User: The target is an HTH hxlR-type domain-containing protein: MPNLTLVAPAEDEVRLVVRPGKWTLTVVMLLRGETQRFNELRRQAKGISQKTLTTTLRELERDGFVSRTMYATIPPRVDYELTPLGREFLALADSWRGFAAQNRRQIESARRHYDQSGGETAVRLVHP

The starting nanobody is: EVQLVESGGGLVQPGGSLTLSCAASGFTVGDYIMAWYRQAPGKKRELVAGVDLADFTHYMDSVKGRFTISRDNAKNSVYLQMNSLRAEDTAVYYCAAVDDDNLPKIYWGQGTLVTVSS

Predicted structure:
Amino acid sequence: MPNLTLVAPAEDEVRLVVRPGKWTLTVVMLLRGETQRFNELRRQAKGISQKTLTTTLRELERDGFVSRTMYATIPPRVDYELTPLGREFLALADSWRGFAAQNRRQIESARRHYDQSGGETAVRLVHP
Amino acid sequence: EVQLVESGGGLVQPGGSLTLSCAASGFTVGDYIMAWYRQAPGKKRELVAGVDLADFTHYMDSVKGRFTISRDNAKNSVYLQMNSLRAEDTAVYYCAAVDDDNLPKIYWGQGTLVTVSS
Repeated sequence: MPNLTLVAPAEDEVRLVVRPGKWTLTVVMLLRGETQRFNELRRQAKGISQKTLTTTLRELERDGFVSRTMYATIPPRVDYELTPLGREFLALADSWRGFAAQNRRQIESARRHYDQSGGETAVRLVHP
Repeated sequence: EVQLVESGGGLVQPGGSLTLSCAASGFTVGDYIMAWYRQAPGKKRELVAGVDLADFTHYMDSVKGRFTISRDNAKNSVYLQMNSLRAEDTAVYYCAAVDDDNLPKIYWGQGTLVTVSS
């Protein structure tokens, strides 16, 4: 398994944050398997407006996660697809979602315990 | 009714410039892929330039750096600025609107003739 690829803290320290917008992961997920046209993405991303999809795709392209190809056919076709960097982003997002899903019960339980205790630290007695 | 009306064609000398206009009615140009095609006598119609639904532009290789497509949503129009014209640019130029749906449909204008000749 490859190690987590991180941007070195000193170079891009905490100044660079890749933060998904509301529709960012949805669009990336729709591009997982194959190229998509704009209106194919729009139909599959139920409730997204054309302006929001345009903005989302522009941001994904600006970050280097998505590329676009126009084919000189009649009619012309414009395809969107993930770049290699975009596929790394998708893989990290999948891993993050998997961790959250697998540990949801534990996390929720820990949060409830913490909240019920008013923020006091739970004491574990350790016997040598 | 969907209509596309081209204008701005004419006779121009090599090295000259023309601006083609495409006025649209019956739809909003921002909702469609808009493109210019051209067809020279005896040749197949070919894509010259396009602007997609995300407002990115595309050009055939032979016109890159010489032609510029633009879309003006306020005037519901599309333009093709053609500079440094060459004899091989002589053609009928067609505005096209593409409904980029599951079964894409293309709407054509009537065409405007551009002649580049000494």

How does it sit on the target?

Model: With each chain numbered sequentially, not by an antibody scheme, the binder's CDR2 meets target Arg58, Arg68 and Met70, while its acidic CDR3 pairs with target Arg37 and Arg43. Framework and CDR3 side chains gather around the target's Ala72 to Pro76 loop. All structures and binding effects here are computed, not measured, and may be mistaken.

User: Does proline in place of Asn102 give the binder better predicted affinity?

Model: No, about equal. Either CDR3 residue hydrogen-bonds to target Arg37 through its backbone, which may explain the tolerance. The starting sequence remains the working design.

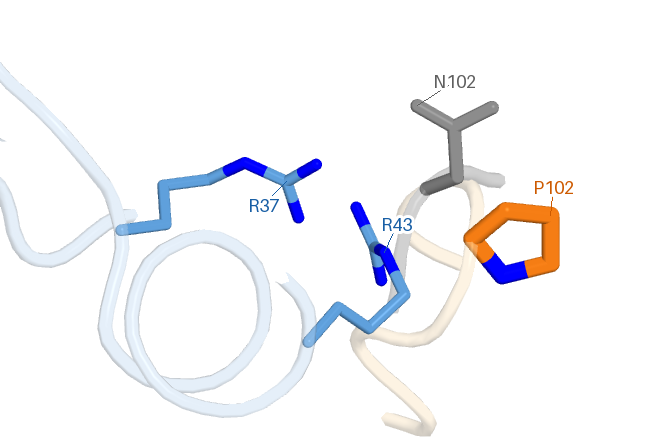
Proline (orange) in place of Asn102 (gray), with target Arg37 and Arg43 (blue). The close-ups each come from a single predicted structure, whose polar contacts are dashed; the text counts only contacts that most of the models share.

User: With serine in place of Gly30, does the mutant retain less modelled affinity?

Model: No, about the same. This CDR1 position bonds to target Gln50 through its backbone, which serine also supplies. Glycine stays.

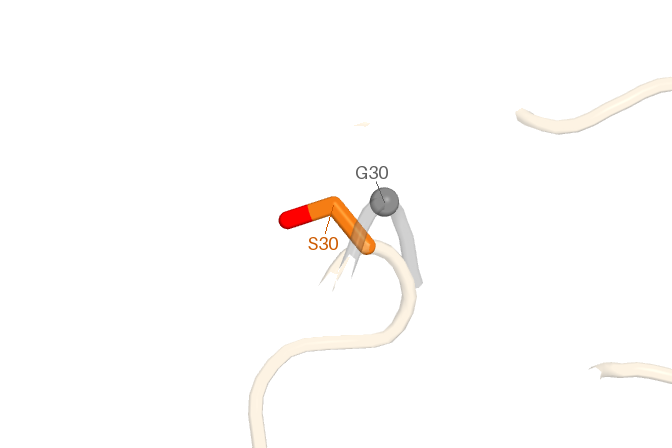
Serine in place of Gly30, with no target residue near enough to draw.

User: Do histidine in place of Phe56, tyrosine in place of Asp100 and tryptophan in place of Asp101 weaken the predicted interaction?

Model: Yes, greatly. Binder Phe56 rests against target Arg58, Glu61 and Arg68, and the aspartates form salt bridges with target Arg37 and Arg43. Losing those charges may hurt, but the mutant cannot be placed reliably, and no single mutation can be blamed.

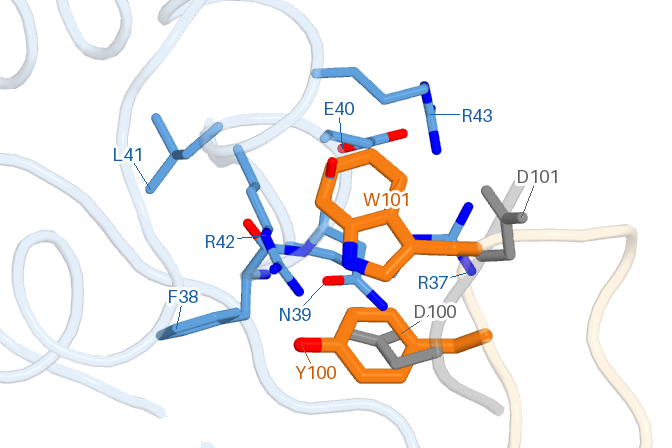
Tyrosine in place of Asp100 and tryptophan in place of Asp101, overlaid on the earlier pose beside target Arg37 through Arg43.

User: Is glutamine in place of Ala54 expected to improve affinity?

Model: No, predicted affinity is poorer. This CDR2 alanine's backbone bonds to target Arg58. A longer side chain may crowd that helix, though the mutant's placement is uncertain.

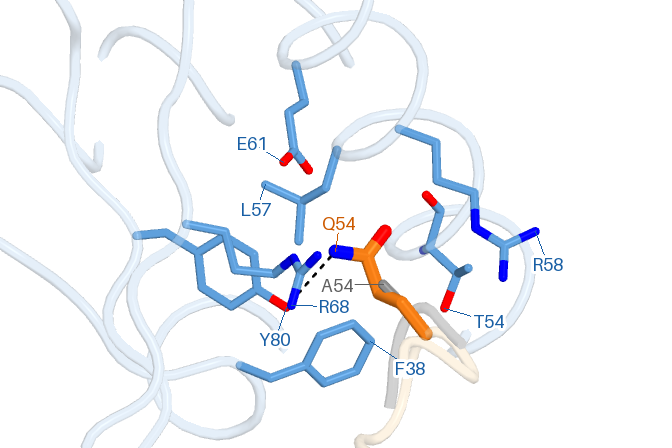
Glutamine in place of Ala54, near target Thr54, Arg58 and Glu61.

User: Does the mutant with tyrosine in place of His58 retain less computed affinity?

Model: No, it holds far more and becomes the working design. The CDR2 histidine lies against target Met70. Tyrosine keeps that contact, reaches target Val78 and Arg68, and hydrogen-bonds to the arginine. Its larger, hydroxyl-bearing ring seems to suit this partly greasy, partly polar patch, even though binder Asp52 loses its salt bridge to that arginine.

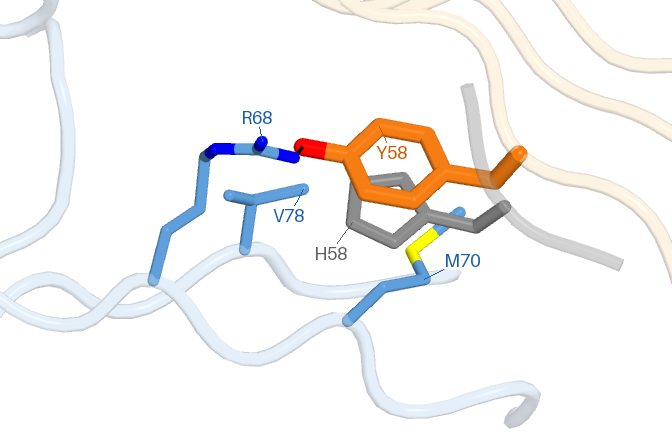
Tyrosine in place of His58, with target Arg68, Met70 and Val78.

User: Does leucine in place of Asp101 weaken the modelled interaction?

Model: Yes, it does. Leucine touches target Asn39 but gives up the salt bridge to target Arg43 and the backbone bond to target Arg37, apparently a poor trade here.

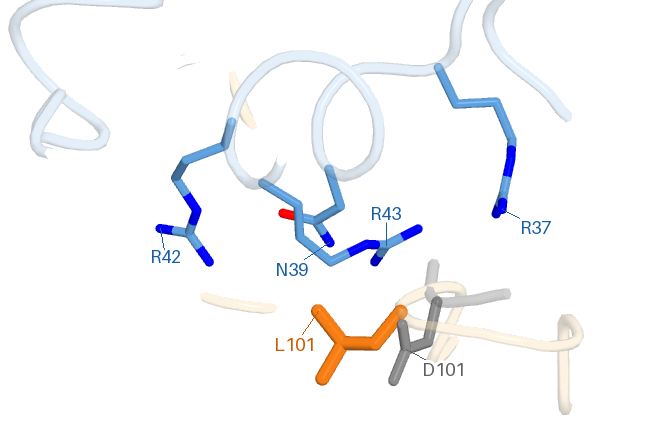
Leucine in place of Asp101, with target Arg37, Asn39 and Arg43.

User: Does proline in place of Asn102 raise this working design's predicted affinity?

Model: No, it is about level, so asparagine stays. A hydrogen bond to target Arg43 gives way to a backbone bond to target Arg37, perhaps an even exchange.

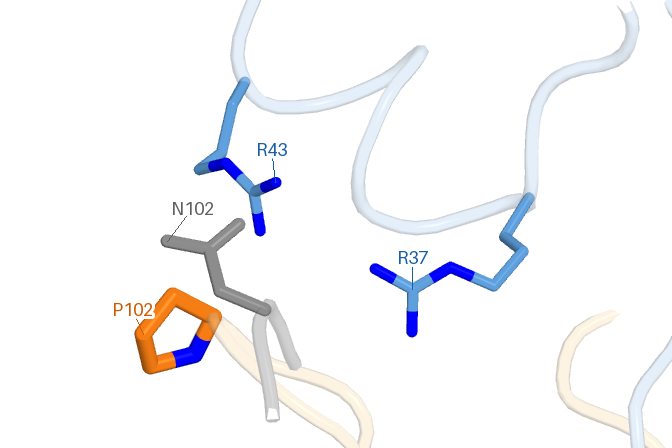
Proline in place of Asn102, with target Arg37 and Arg43.

User: Does methionine in place of Val98 leave less expected affinity?

Model: Yes, far less. This CDR3 valine nestles against target Pro75 and Pro76. A long, flexible chain may fit those rigid rings poorly, but there is no dependable pose to confirm it.

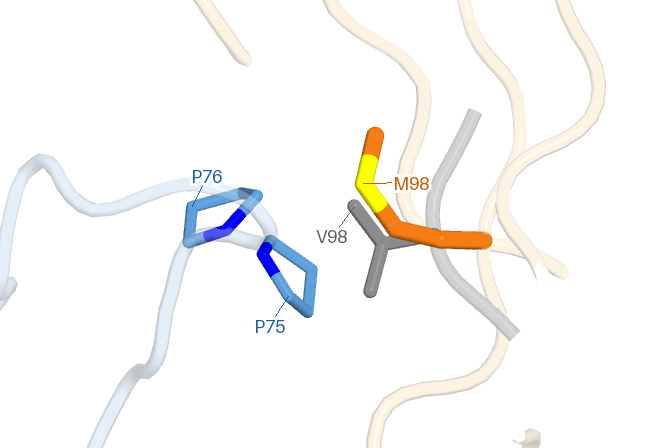
Methionine in place of Val98, with target Pro75 and Pro76.

User: Do leucine in place of Asp101, proline in place of Asn102 and glutamate in place of Ile106 loosen the predicted interaction?

Model: No, it tightens, and all three enter the working design. Leucine keeps the backbone bond to target Arg37 and lies across target Asn39, Glu40 and Arg43. Proline also meets that Glu40, while the new glutamate touches target Pro75. Neither leucine nor proline helps alone, so the mutations may cooperate, perhaps with proline shaping the loop to seat leucine.

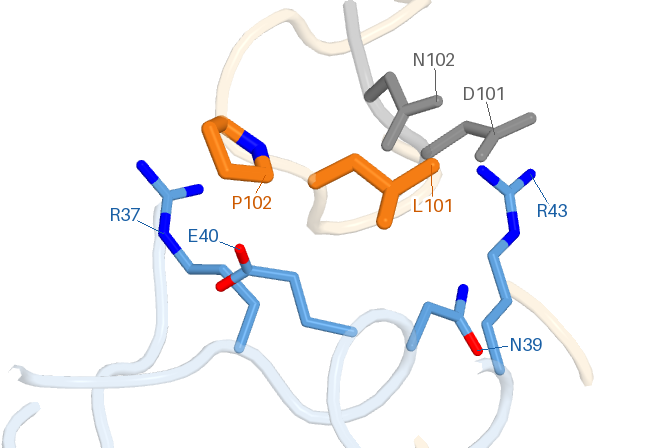
Leucine in place of Asp101 and proline in place of Asn102, with target Asn39, Glu40 and Arg43.

User: Does serine in place of Gly30 now give better computed affinity?

Model: No, about equal. The backbone bond to target Gln50 persists and serine adds no contact, so glycine remains.

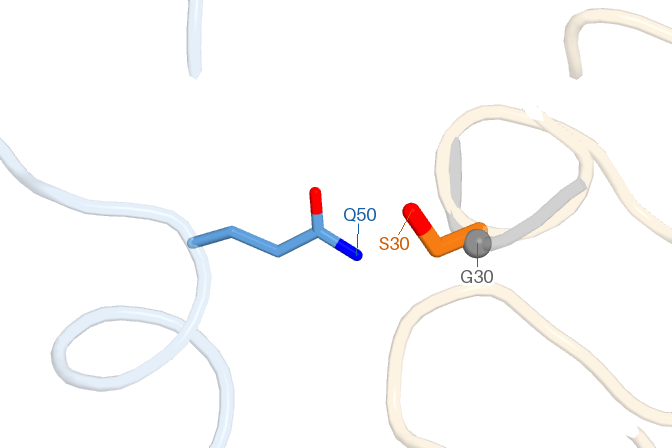
Serine in place of Gly30, with target Gln50.

User: With isoleucine in place of Leu101, valine in place of Pro102 and aspartate in place of Glu106, is less affinity predicted?

Model: Yes, much less. The mutant has no trustworthy pose, so the fate of the contacts around target Glu40 and Pro75 is unknown. Branching, loop stiffness and reach all change together, and any could matter.

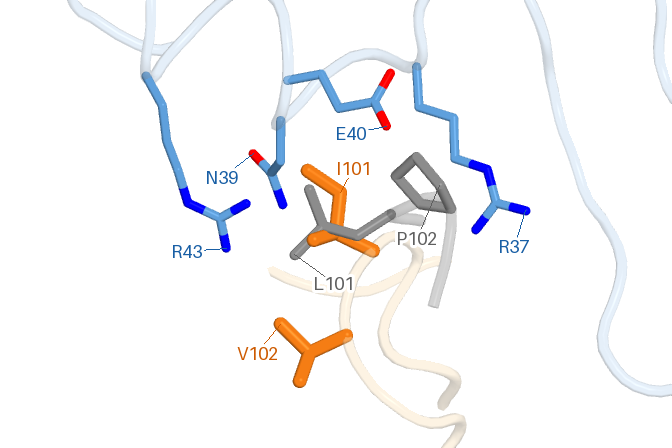
Isoleucine in place of Leu101 and valine in place of Pro102, with target Asn39, Glu40 and Arg43.

User: Does aspartate in place of Leu101 weaken the computed interaction?

Model: Yes, it weakens it. The salt bridge to target Arg43 returns, but leucine's packing along that helix goes. The earlier preference is reversed, suggesting that leucine's value depends on binder Pro102, Glu106 or both.

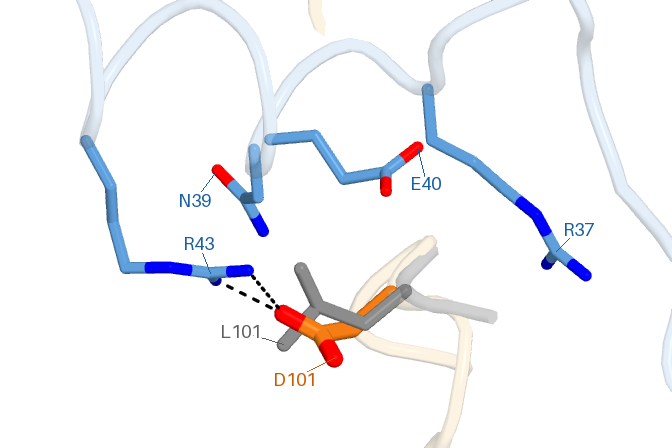
Aspartate in place of Leu101, with target Asn39, Glu40 and Arg43.

User: Do serine in place of Gly30, histidine in place of Tyr58 and phenylalanine in place of Glu106 improve modelled affinity?

Model: No, it is poorer. Serine keeps the backbone bond and phenylalanine spreads over target Ile74 to Pro76, but histidine lacks tyrosine's contacts with target Arg68 and Val78. That loss plausibly contributes, though this mutant does not isolate it.

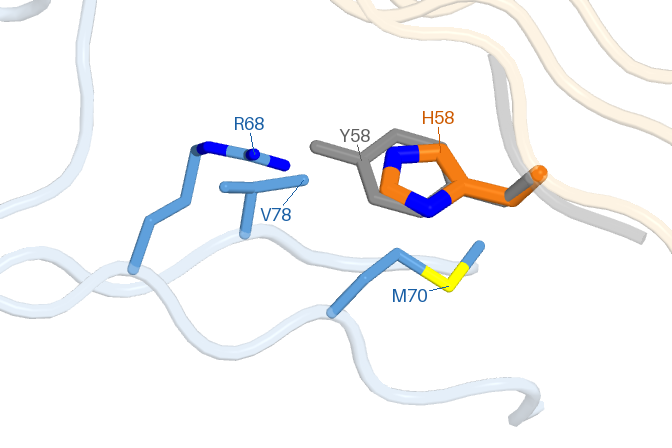
Histidine in place of Tyr58, with target Arg68, Met70 and Val78.

User: Does the mutant with phenylalanine in place of Tyr58 retain less predicted affinity?

Model: Yes, it retains less. The ring still meets target Met70, but the bond to target Arg68 and contact with target Val78 disappear. Only the hydroxyl is removed, so it appears to help anchor the ring.

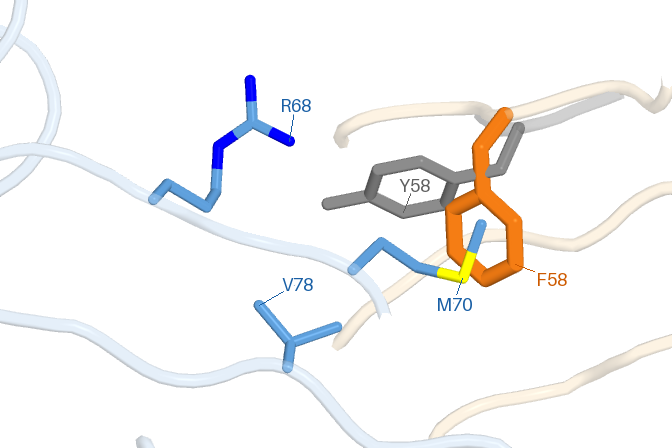
Phenylalanine in place of Tyr58, with target Arg68, Met70 and Val78.

User: Is methionine in place of Tyr58 expected to weaken the interaction?

Model: Yes, the predicted loss is large. Methionine touches target Met70 and Ala72 but misses target Arg68 and Val78. Greasiness alone seems insufficient here.

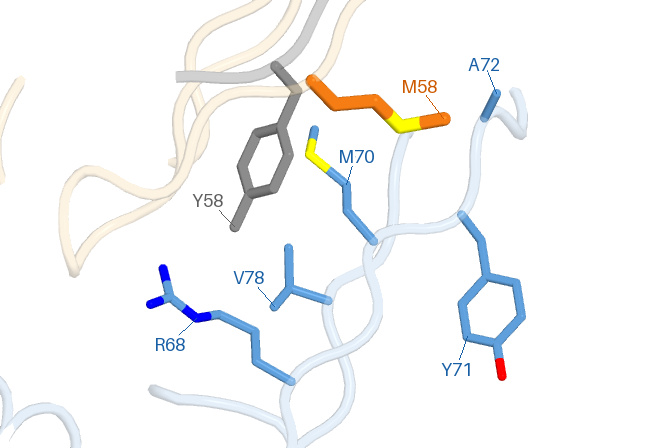
Methionine in place of Tyr58, with target Arg68, Met70 and Ala72.

User: Do threonine in place of Asp52, leucine in place of Asp55 and asparagine in place of Asp99 give better computed affinity?

Model: No, far poorer. The first two aspartates only graze the target. Threonine now touches target Val78, which binder Tyr58 lets go, and leucine's backbone bonds to target Arg58. Asparagine keeps the backbone bond to target Asn39. Removing three negative charges facing an arginine-rich surface may be the cost, though their effects cannot be separated.

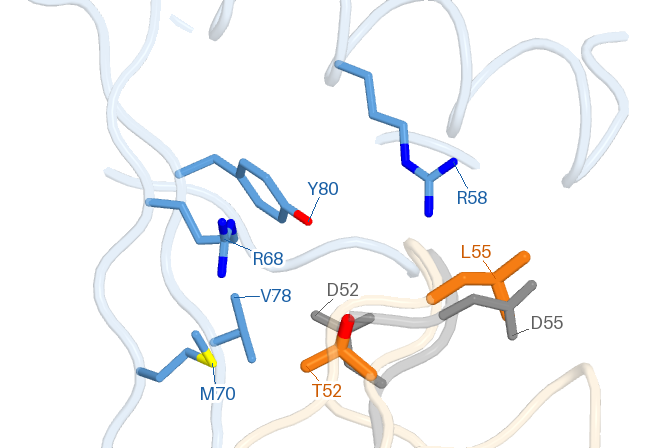
Threonine in place of Asp52 and leucine in place of Asp55, with target Arg58, Arg68 and Val78.

User: Does leucine in place of Glu106 leave less modelled affinity?

Model: Yes, far less. Both residues touch target Pro75, so the local contacts do not explain it. Binder Leu101 loses its packing against target Glu40 and Arg43, hinting at a shift in CDR3.

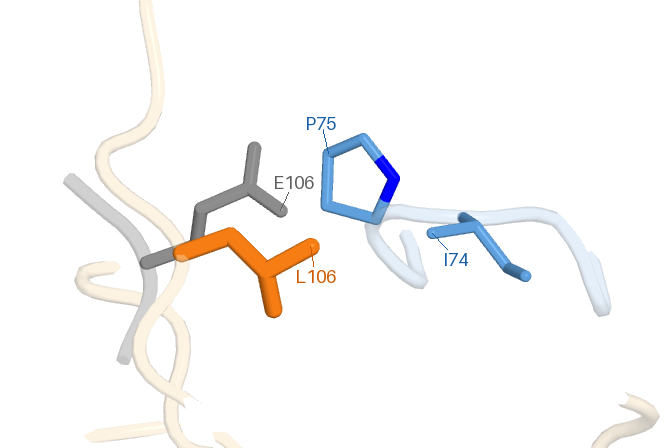
Leucine in place of Glu106, with target Ile74 and Pro75.

User: Do aspartate in place of Leu101, asparagine in place of Pro102 and valine in place of Glu106 weaken the predicted interaction?

Model: Yes, sharply. Asparagine bonds to target Arg43 and valine still touches target Pro75, but the packing around target Glu40 vanishes, and binder Ile33 leaves target Pro76 and Arg77. The new polar contacts apparently cannot compensate.

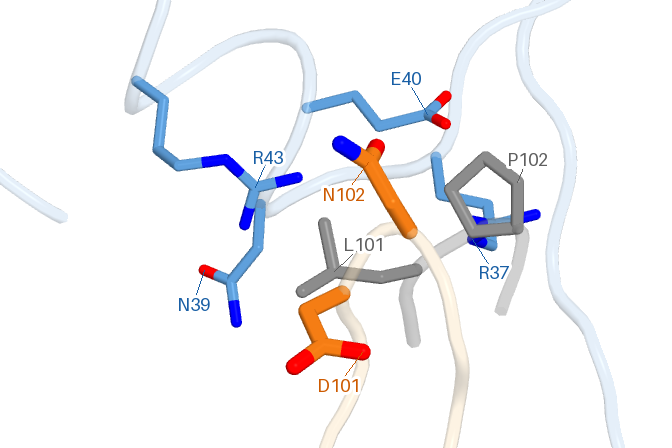
Aspartate in place of Leu101 and asparagine in place of Pro102, with target Asn39, Glu40 and Arg43.

User: Which design comes out best overall?

Model: The one with tyrosine in place of His58, leucine in place of Asp101, proline in place of Asn102 and glutamate in place of Ile106. It is predicted to bind far better than the start, with moderate confidence in its interface.

Its sequence is: EVQLVESGGGLVQPGGSLTLSCAASGFTVGDYIMAWYRQAPGKKRELVAGVDLADFTYYMDSVKGRFTISRDNAKNSVYLQMNSLRAEDTAVYYCAAVDDLPLPKEYWGQGTLVTVSS

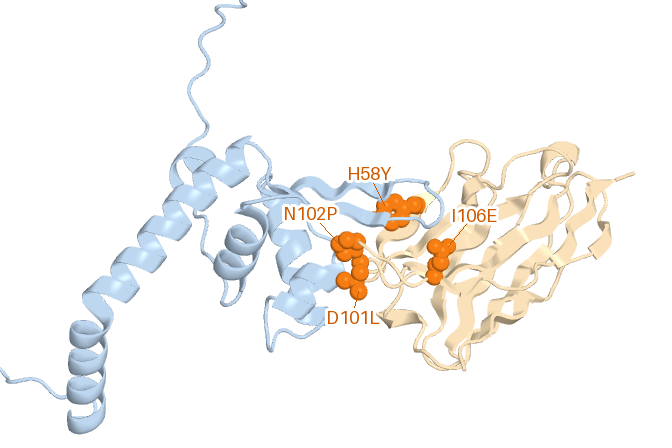
The final complex, with the target pale blue, the binder pale orange and the changed side chains as orange spheres.

User: What does this target want from a binder?

Model: The predictions favor tyrosine at binder position 58, offering a ring to target Met70 and Val78 and a hydrogen bond to target Arg68. In CDR3, they favor acidic Asp100 facing target Arg37, and the combination of Leu101, Pro102 and Glu106, with the first two against the helix around target Glu40. Compact binder Val98 meets the target's paired prolines, while framework Tyr37, Arg45 and Trp108, never varied, surround target Ile74. Binder Phe56 lays its ring against target Arg58 and Arg68, and binder position 30 accepts glycine or serine.

On the binder, the predictions discourage the longer side chains tried at 54 and 98, histidine, phenylalanine or methionine at 58, leucine at 106, and removing several aspartates at once. They favor trading the salt bridge at 101 for leucine's packing only alongside the other two CDR3 mutations.